A methionine on a helix of the target lay near the middle of the binding site, flanked by other nonpolar residues, with loops and polar side chains farther out. The target was an actinomycete polyketide cyclase/dehydrase, or possibly one domain of it, and the binder was a helical miniprotein of 63 residues. All structures and outcomes were computed, and nothing was measured experimentally.

Target sequence: MTVPIDPAEFLVTIKPKHTMYQTTVLDADPDTVWAEIRNVLNLVKILFGDTVGNSHWVDGGSPELVPSRYEFTMLQNQGLVQQEVAGRNEVDRSLTYRTLAPVLCLYDYVATYRVFPVTNEPGRSFLEYRREFMVTDDAAPEIVQGLMAMMDNQISVVRDYFAPPQQ

Starting binder sequence: MKTKEELKEIFLEAFKIFKDKLKNGEKLTKSRAEQYVNFIKLGVDYFSKDEEFKEKLEKIKKS

Backbone model:
Amino acid sequence: MTVPIDPAEFLVTIKPKHTMYQTTVLDADPDTVWAEIRNVLNLVKILFGDTVGNSHWVDGGSPELVPSRYEFTMLQNQGLVQQEVAGRNEVDRSLTYRTLAPVLCLYDYVATYRVFPVTNEPGRSFLEYRREFMVTDDAAPEIVQGLMAMMDNQISVVRDYFAPPQQ
Amino acid sequence: MKTKEELKEIFLEAFKIFKDKLKNGEKLTKSRAEQYVNFIKLGVDYFSKDEEFKEKLEKIKKS
Repeated sequence: MTVPIDPAEFLVTIKPKHTMYQTTVLDADPDTVWAEIRNVLNLVKILFGDTVGNSHWVDGGSPELVPSRYEFTMLQNQGLVQQEVAGRNEVDRSLTYRTLAPVLCLYDYVATYRVFPVTNEPGRSFLEYRREFMVTDDAAPEIVQGLMAMMDNQISVVRDYFAPPQQ
Repeated sequence: MKTKEELKEIFLEAFKIFKDKLKNGEKLTKSRAEQYVNFIKLGVDYFSKDEEFKEKLEKIKKS
């Protein structure tokens, strides 16, 4: 017969996963957008700008290999963020990456972005960006909120990167 | 593994970069400016009780 589940143990095993889902229209065709961001290090540079000081492939990784590991630092600290391209689909124009080590209070981070055409608008794209992650038990709520606000703003950073120059 | 000291320097350097861009008259998109503000706020919140961090941040503000 089955052993009764301890309620406290059950609650630990079902800790909530945070999810984020952002979308935007981009002012570039899907092939132009995908040609750039199919290399995830190009997206890293777009997202973080000058605060990324060094990004590179590690352990024999490359822009073409899957799985493929990479690292980037905020300025001079090597290995601050360690990640892996877990999947890339050239037909769907999608890429899934994950974080290999915790960053601040976030762990088990996985993200997927995908570039779609916009019907009857060949010069535009629809970007879908999905993230899932866990938060450590001792995380301060304002830190979690701040990190999520940063990630929310990142979709606007990508939109502005592909926007036409202002006149 | 990142130490607290390494994290402090990361946040302080981001603030220096943002300050220098403003001082030099560099035009930033709204989303990029917001990104720097969010990053600085995160550092201030994370190190809110660290007096050394506050002192270093104040020195950067004045330079």

In the starting model, the binder's second helix ran across that methionine, M150. Binder F39, L42 and Y46 covered a nonpolar patch formed by target L104, I143, G146, L147 and M150, while binder S31, R32 and Q35 made hydrogen bonds beside it. The first helix rested mainly against target loops around D50 and L75. Each mutant was made from the best design so far and compared with it.

The first mutant was Q35I+N38L, both in the second helix. Q35 had hydrogen-bonded to the backbone of target L47, and N38 had only grazed target A149, M150 and N153. The pair came out far behind in the prediction and was dropped. The complex could not be modelled with confidence, so no new contacts could be assigned. Isoleucine has no polar group to replace the glutamine's bond, a plausible cause, although this mutant alone could not separate the two mutations.

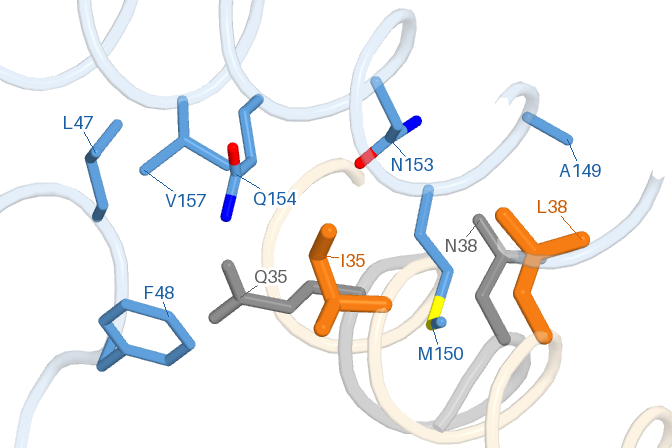
Q35I+N38L near target L47, A149, M150 and N153, with old side chains in gray, new ones in orange and target residues in blue. Only one of the repeated predictions is pictured each time, with dashes for its possible hydrogen bonds; the text goes by what most predictions agree on, which may be fewer bonds.

I17M+S31A altered one position in each of the first two helices. I17 had lain against target D50 and L75. S31 had contacted target S156 and V157 and hydrogen-bonded to D160 and, through its own backbone, to N153. Computed binding stayed about level, and the starting design was retained. M17 had the same neighbors as the isoleucine, and A31 kept everything but the bond to D160, suggesting that the serine hydroxyl contributed little.

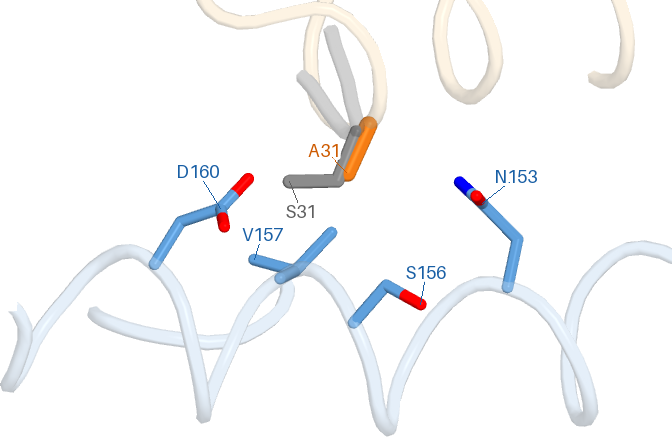
S31A beside target N153, S156, V157 and D160.

N38L was then made alone, replacing the asparagine that had brushed target A149, M150 and N153. It was predicted to strengthen binding and became the best design so far. Leucine settled against all three residues, and its nonpolar side chain probably covered the alanine and methionine better than an amide could. The gain came even though binder E26 now lay near the like-charged target D50. It also pointed to Q35I as the likely liability in the first mutant.

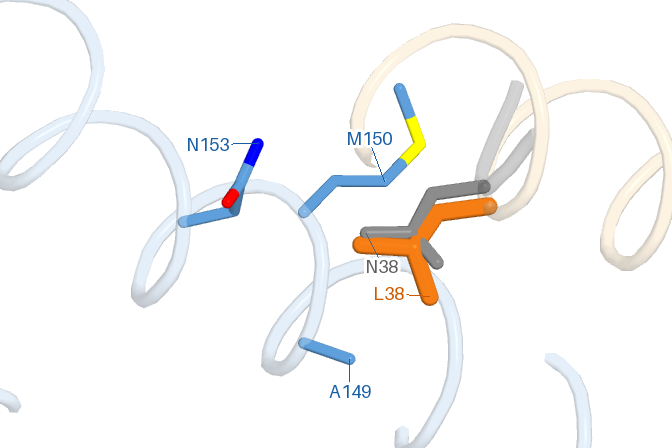
N38L with target A149, M150 and N153.

In I10F+E58D, the first-helix isoleucine had touched target L75, Q78 and G79, with a backbone hydrogen bond to Q78, whereas E58 in the third helix had made no lasting contact. The prediction hardly moved, and neither mutation was kept. F10 lay against target M74 and L75, D58 stayed clear of the target, and binder F39 picked up target F48 and T51. The ring appeared to exchange one set of contacts for another of similar value.

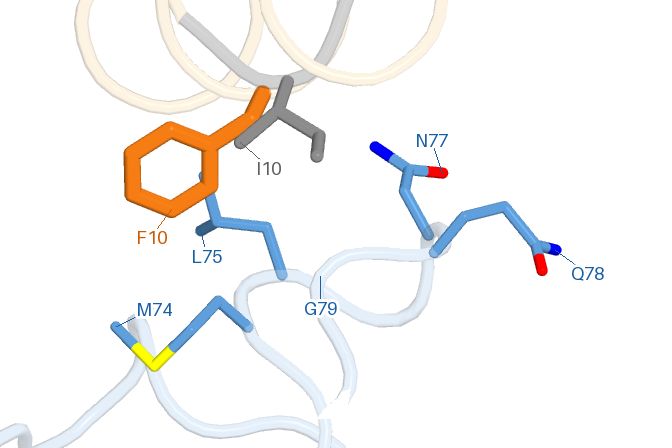
I10F among target M74, L75, N77, Q78 and G79.

M1N replaced the binder's N-terminal methionine, which had no persistent partner on the target. The mutant came out even in the prediction and was set aside. The asparagine found no partner either, as might be expected at a loose chain end.

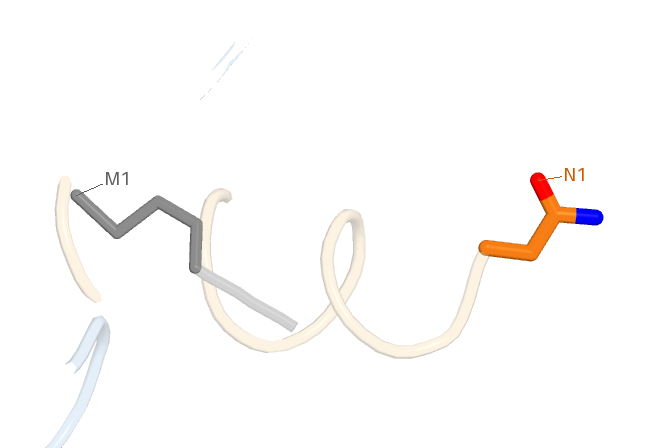
M1N with the two binders superimposed and no target residue near enough to be drawn.

I10F+E13D combined two mutations in the first helix, where I10 had contacted target L75, Q78 and G79 and E13 had lacked a regular contact. There was no appreciable change in computed binding, so N38L remained the only mutation adopted. F10 again met target M74 and L75, and D13 also leaned on L75. A carboxylate beside a leucine probably offered little.

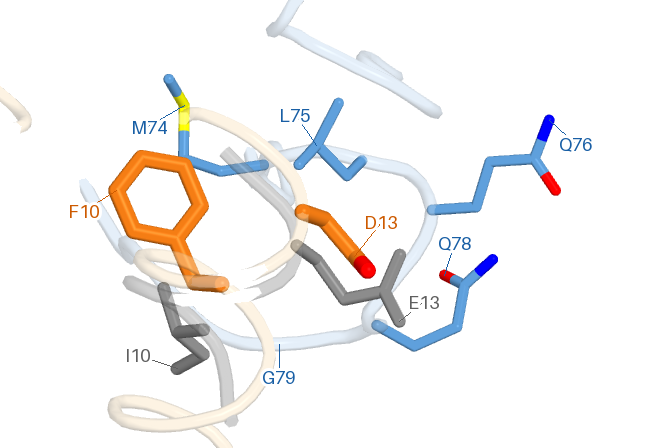
I10F+E13D near target M74, L75, Q76, Q78 and G79.

L38D put an acid in place of the leucine that had rested on target A149, M150 and N153. Computed binding went down, and the leucine stayed. D38 touched only M150, and binder E34 lost its contact with target N153. Aspartate is short and costly to remove from water, which likely made it a poor cover for this surface. The predicted order of leucine, then asparagine, then aspartate followed their decreasing hydrophobicity.

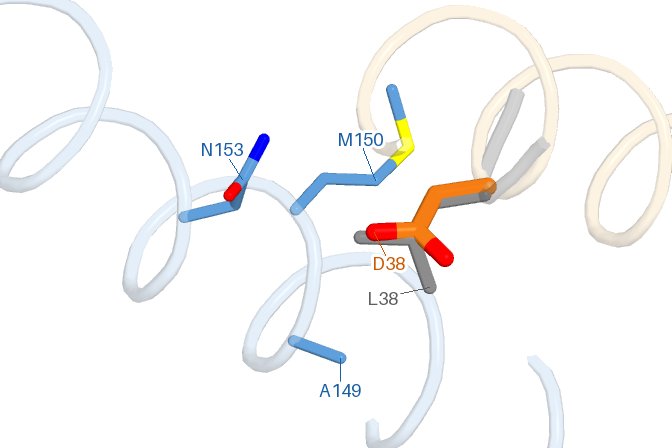
L38D with target A149, M150 and N153.

The next mutant was E13Q+L42M. E13 had made no consistent contact, while L42 in the second helix had sat on target I143, G146 and L147. This pair came out ahead in the prediction, and both mutations joined N38L in the best design so far. M42 kept the leucine's partners and also reached target M150, whereas Q13 only skimmed target Q76. Elsewhere, binder F11 gained target I143 and binder Y46 gained target A140, while binder L7 and K21 lost their packing against target L104 and D50, respectively. The longer, flexible methionine may have fitted the nonpolar patch better, but this comparison could not assign the gain to either mutation.

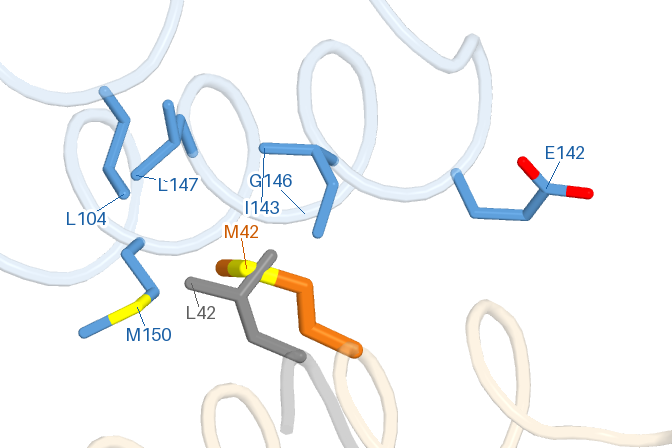
L42M among target L104, E142, I143, G146, L147 and M150.

Q35A+L38W changed the glutamine bonded to the backbone of target L47 and the leucine covering target A149, M150 and N153. The combination was predicted to weaken binding greatly and was discarded. No reliable binding arrangement emerged. Alanine could not supply the hydrogen bond, and tryptophan may have been too bulky to lie against the target helix. Either could have been responsible, although both mutants that replaced Q35 had now fared alike.

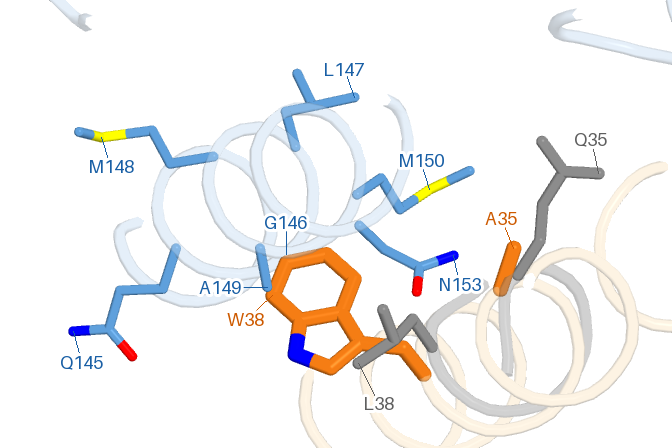
Q35A+L38W superimposed on the earlier complex, near target Q145 through M150 and N153.

K2M+S48K involved two loop positions. K2 had hydrogen-bonded to the backbone of target Q78, and S48 had not engaged the target in any stable way. Predicted binding was essentially unchanged, and the pair was not adopted. M2 lay on target L104, and K48 found no partner. Binder L7, I10 and I17 gained contacts with target L104, L75 and Q76, respectively. The added packing may simply have offset the lost hydrogen bond.

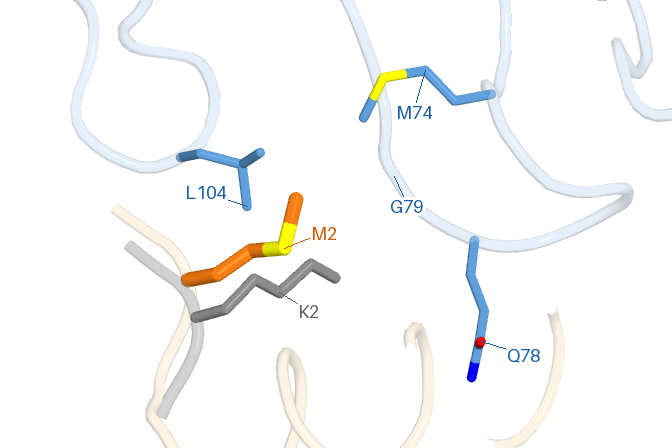
K2M near target M74, Q78, G79 and L104.

S48K was also tested by itself, at the same unengaged serine just beyond the second helix. It came out neither ahead nor behind in the prediction, and the serine was retained. This time the lysine formed a salt bridge with target E142. Such a pair at the rim of an interface competes with water, which could explain the lack of benefit.

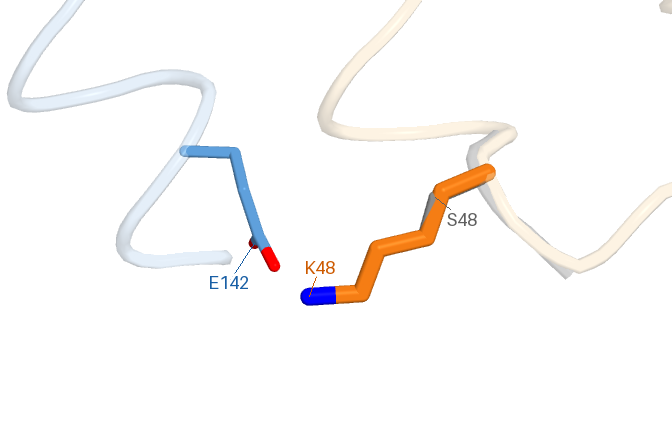
S48K beside target E142.

R32L replaced the second-helix arginine that had hydrogen-bonded to the backbone of target I46 and L47. Computed binding fell sharply, and the mutation was rejected. The binder adopted a different position, with L32 against target A140. Arginine can donate hydrogen bonds to neighboring backbone carbonyls from the end of a long side chain, and leucine can donate none. These bonds therefore seemed to fix where the helix sat.

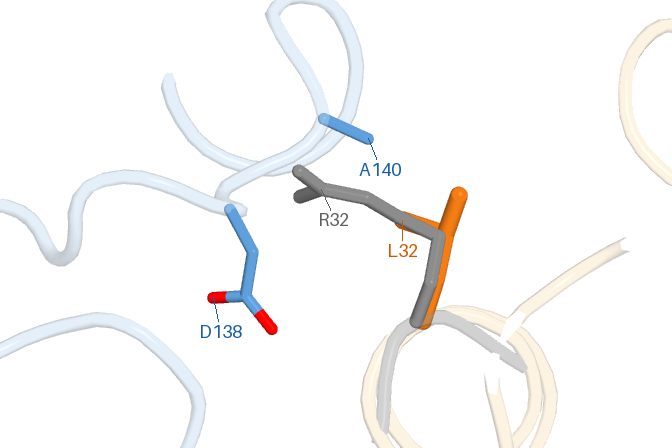
R32L near target D138 and A140, with the two binders superimposed.

M1N+Q13E paired a terminal mutation with a return to the original residue at position 13. In the best design so far, M1 had lain on target L104 and T136, and Q13 had lightly touched target Q76. The prediction showed no real difference, and the mutant was not carried forward. N1 made only glancing contact with target P102 and L104, while E13 hydrogen-bonded to Q76. Tolerance of the reversion suggested that L42M had supplied most of the earlier gain, though the accompanying M1N kept this an inference.

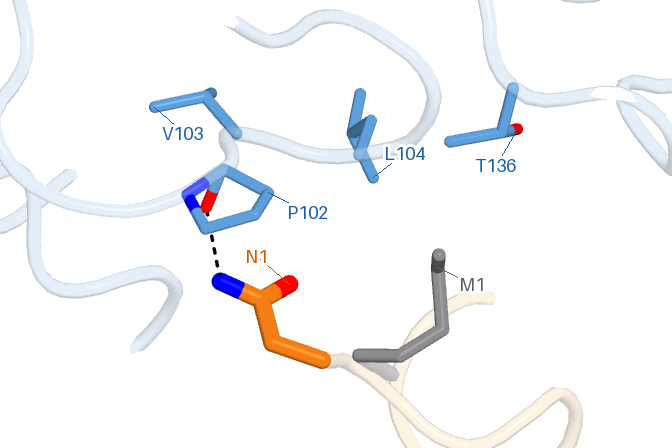
M1N near target P102, V103, L104 and T136.

R32E+D45E altered both ends of the second helix. R32 had bonded to the backbone of target I46 and L47, and D45 had rested against target E142. The mutant came out behind in the prediction and was dropped. The binder again shifted, leaving E32 at the fringe of target D138 and E45 against target L75. Like leucine, glutamate could not donate the arginine's hydrogen bonds, which probably accounted for the move, although D45E was not tested separately.

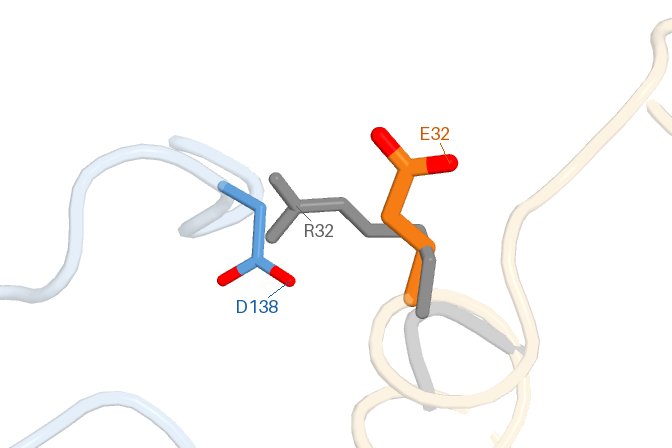
R32E near target D138, with the two binders superimposed.

F39W enlarged the second-helix ring that had contacted target L75 and M150. Computed binding held steady, and phenylalanine was kept. W39 preserved both contacts and extended to target L104, which binder M1 no longer touched. Binder Q13 gained a hydrogen bond to the backbone of target L75, and binder I17 sat more closely on target L75 and Q76. There appeared to be room for the larger ring, but the extra contacts did not explain the flat outcome.

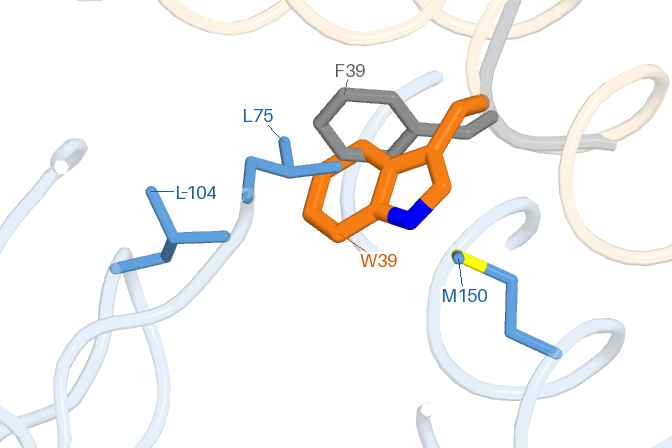
F39W with target L75, L104 and M150.

S31G removed the side chain that had touched target S156 and V157 and bonded to D160, at a position whose backbone also bonded to target N153. The mutation was predicted to leave binding much as it was and was not retained. G31 lost the packing but hydrogen-bonded to both N153 and D160 through its backbone. Together with the alanine variant, this suggested that the main chain mattered more here than the side chain.

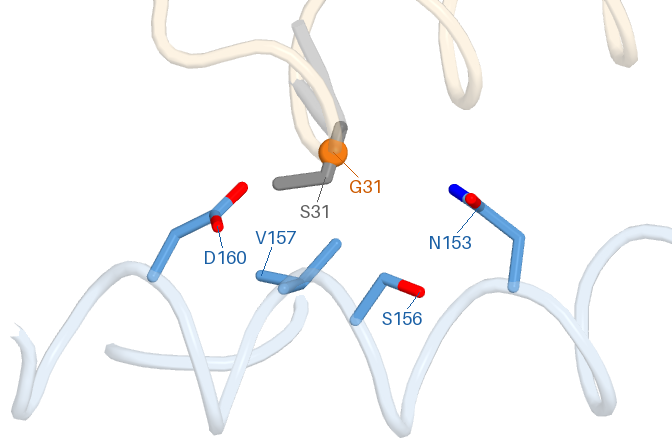
S31G beside target N153, S156, V157 and D160.

In I17L+F39M, the isoleucine had only brushed target L75 and Q76, and the phenylalanine had lain on target L75 and M150. The pair finished level in the prediction, leaving the best design so far in place. L17 touched target D50, and M39 kept only M150. Binder L7, I10 and K21 gained packing on target L104, L75 and D50, respectively, while binder Q35 lost its bond to target L47. The new contacts may have compensated, and the result cautioned against attributing the importance of Q35 to that bond alone.

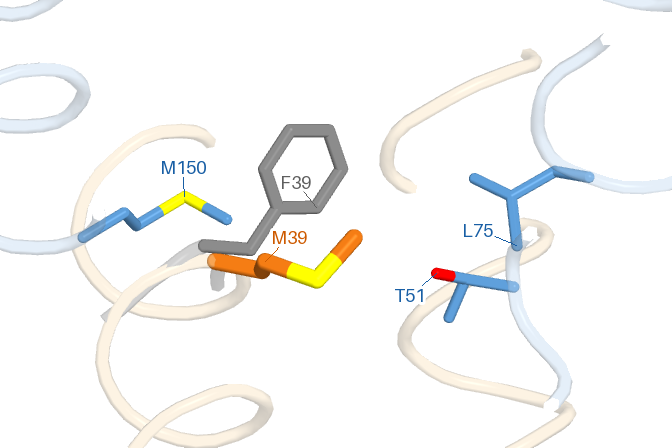
F39M near target T51, L75 and M150.

M1N was tried singly again, now in a design whose methionine had contacted target L104 and T136. Computed binding showed little response, and the methionine stayed. N1 made no lasting contact, while binder I10 gained packing on target L75 and binder Q13 bonded to that residue's backbone. The terminal contacts thus appeared dispensable.

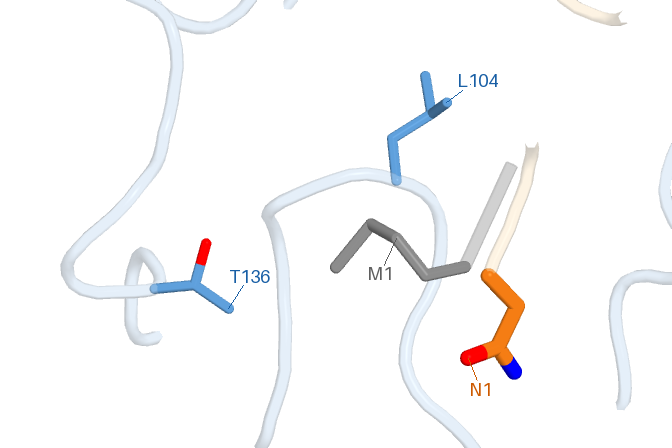
M1N near target L104 and T136.

F39M by itself replaced the ring that had spanned target L75 and M150. The mutant was on a par with the best design so far in the prediction and was not taken up. M39 retained M150 but gave up L75. Phenylalanine, tryptophan and methionine all reached M150, so a sizable nonpolar side chain seemed sufficient, aromatic or not.

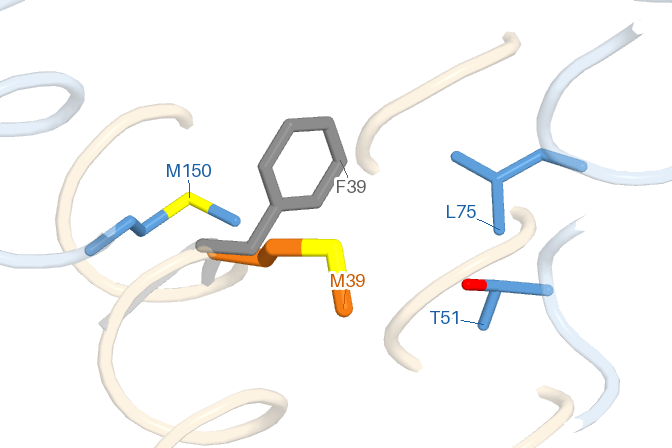
F39M with target T51, L75 and M150.

The best design overall carried E13Q+N38L+L42M. It came out far ahead of the starting design in the prediction, and its interface was modelled with confidence.

Final binder sequence: MKTKEELKEIFLQAFKIFKDKLKNGEKLTKSRAEQYVLFIKMGVDYFSKDEEFKEKLEKIKKS

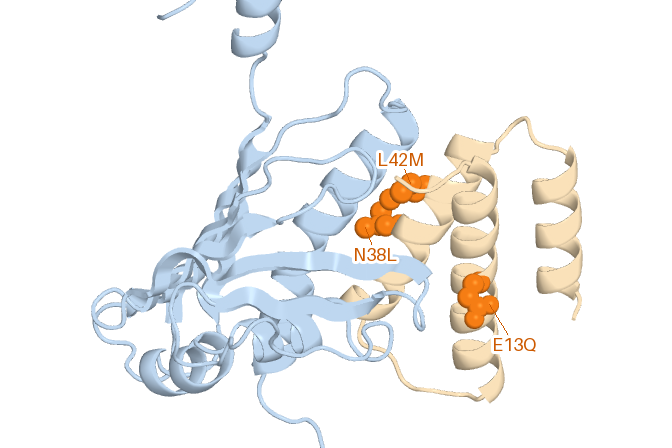
The final complex, with the target in pale blue, the binder in pale orange and side chains that differ from the start as orange spheres.

The predictions favored a binder whose second helix combined polar anchors with nonpolar cover around target M150. The anchors were R32, bonded to the backbone of target I46 and L47, and Q35, bonded to that of L47. The evidence was direct for the arginine and came only from double mutants for the glutamine. The favored cover was leucine at position 38 over target A149, M150 and N153, a sizable nonpolar residue at 39, and probably methionine at 42 over target I143, G146, L147 and M150. Position 31 accepted each small residue tried, with its backbone bonded to target N153. Mutations at the N terminus, in the first helix and at positions 48 and 58 had little evident effect, even when a salt bridge was added. The predictions argued against replacing R32 or Q35 with side chains unable to donate hydrogen bonds, against an acid at position 38 and, less certainly, against a residue as bulky as tryptophan there.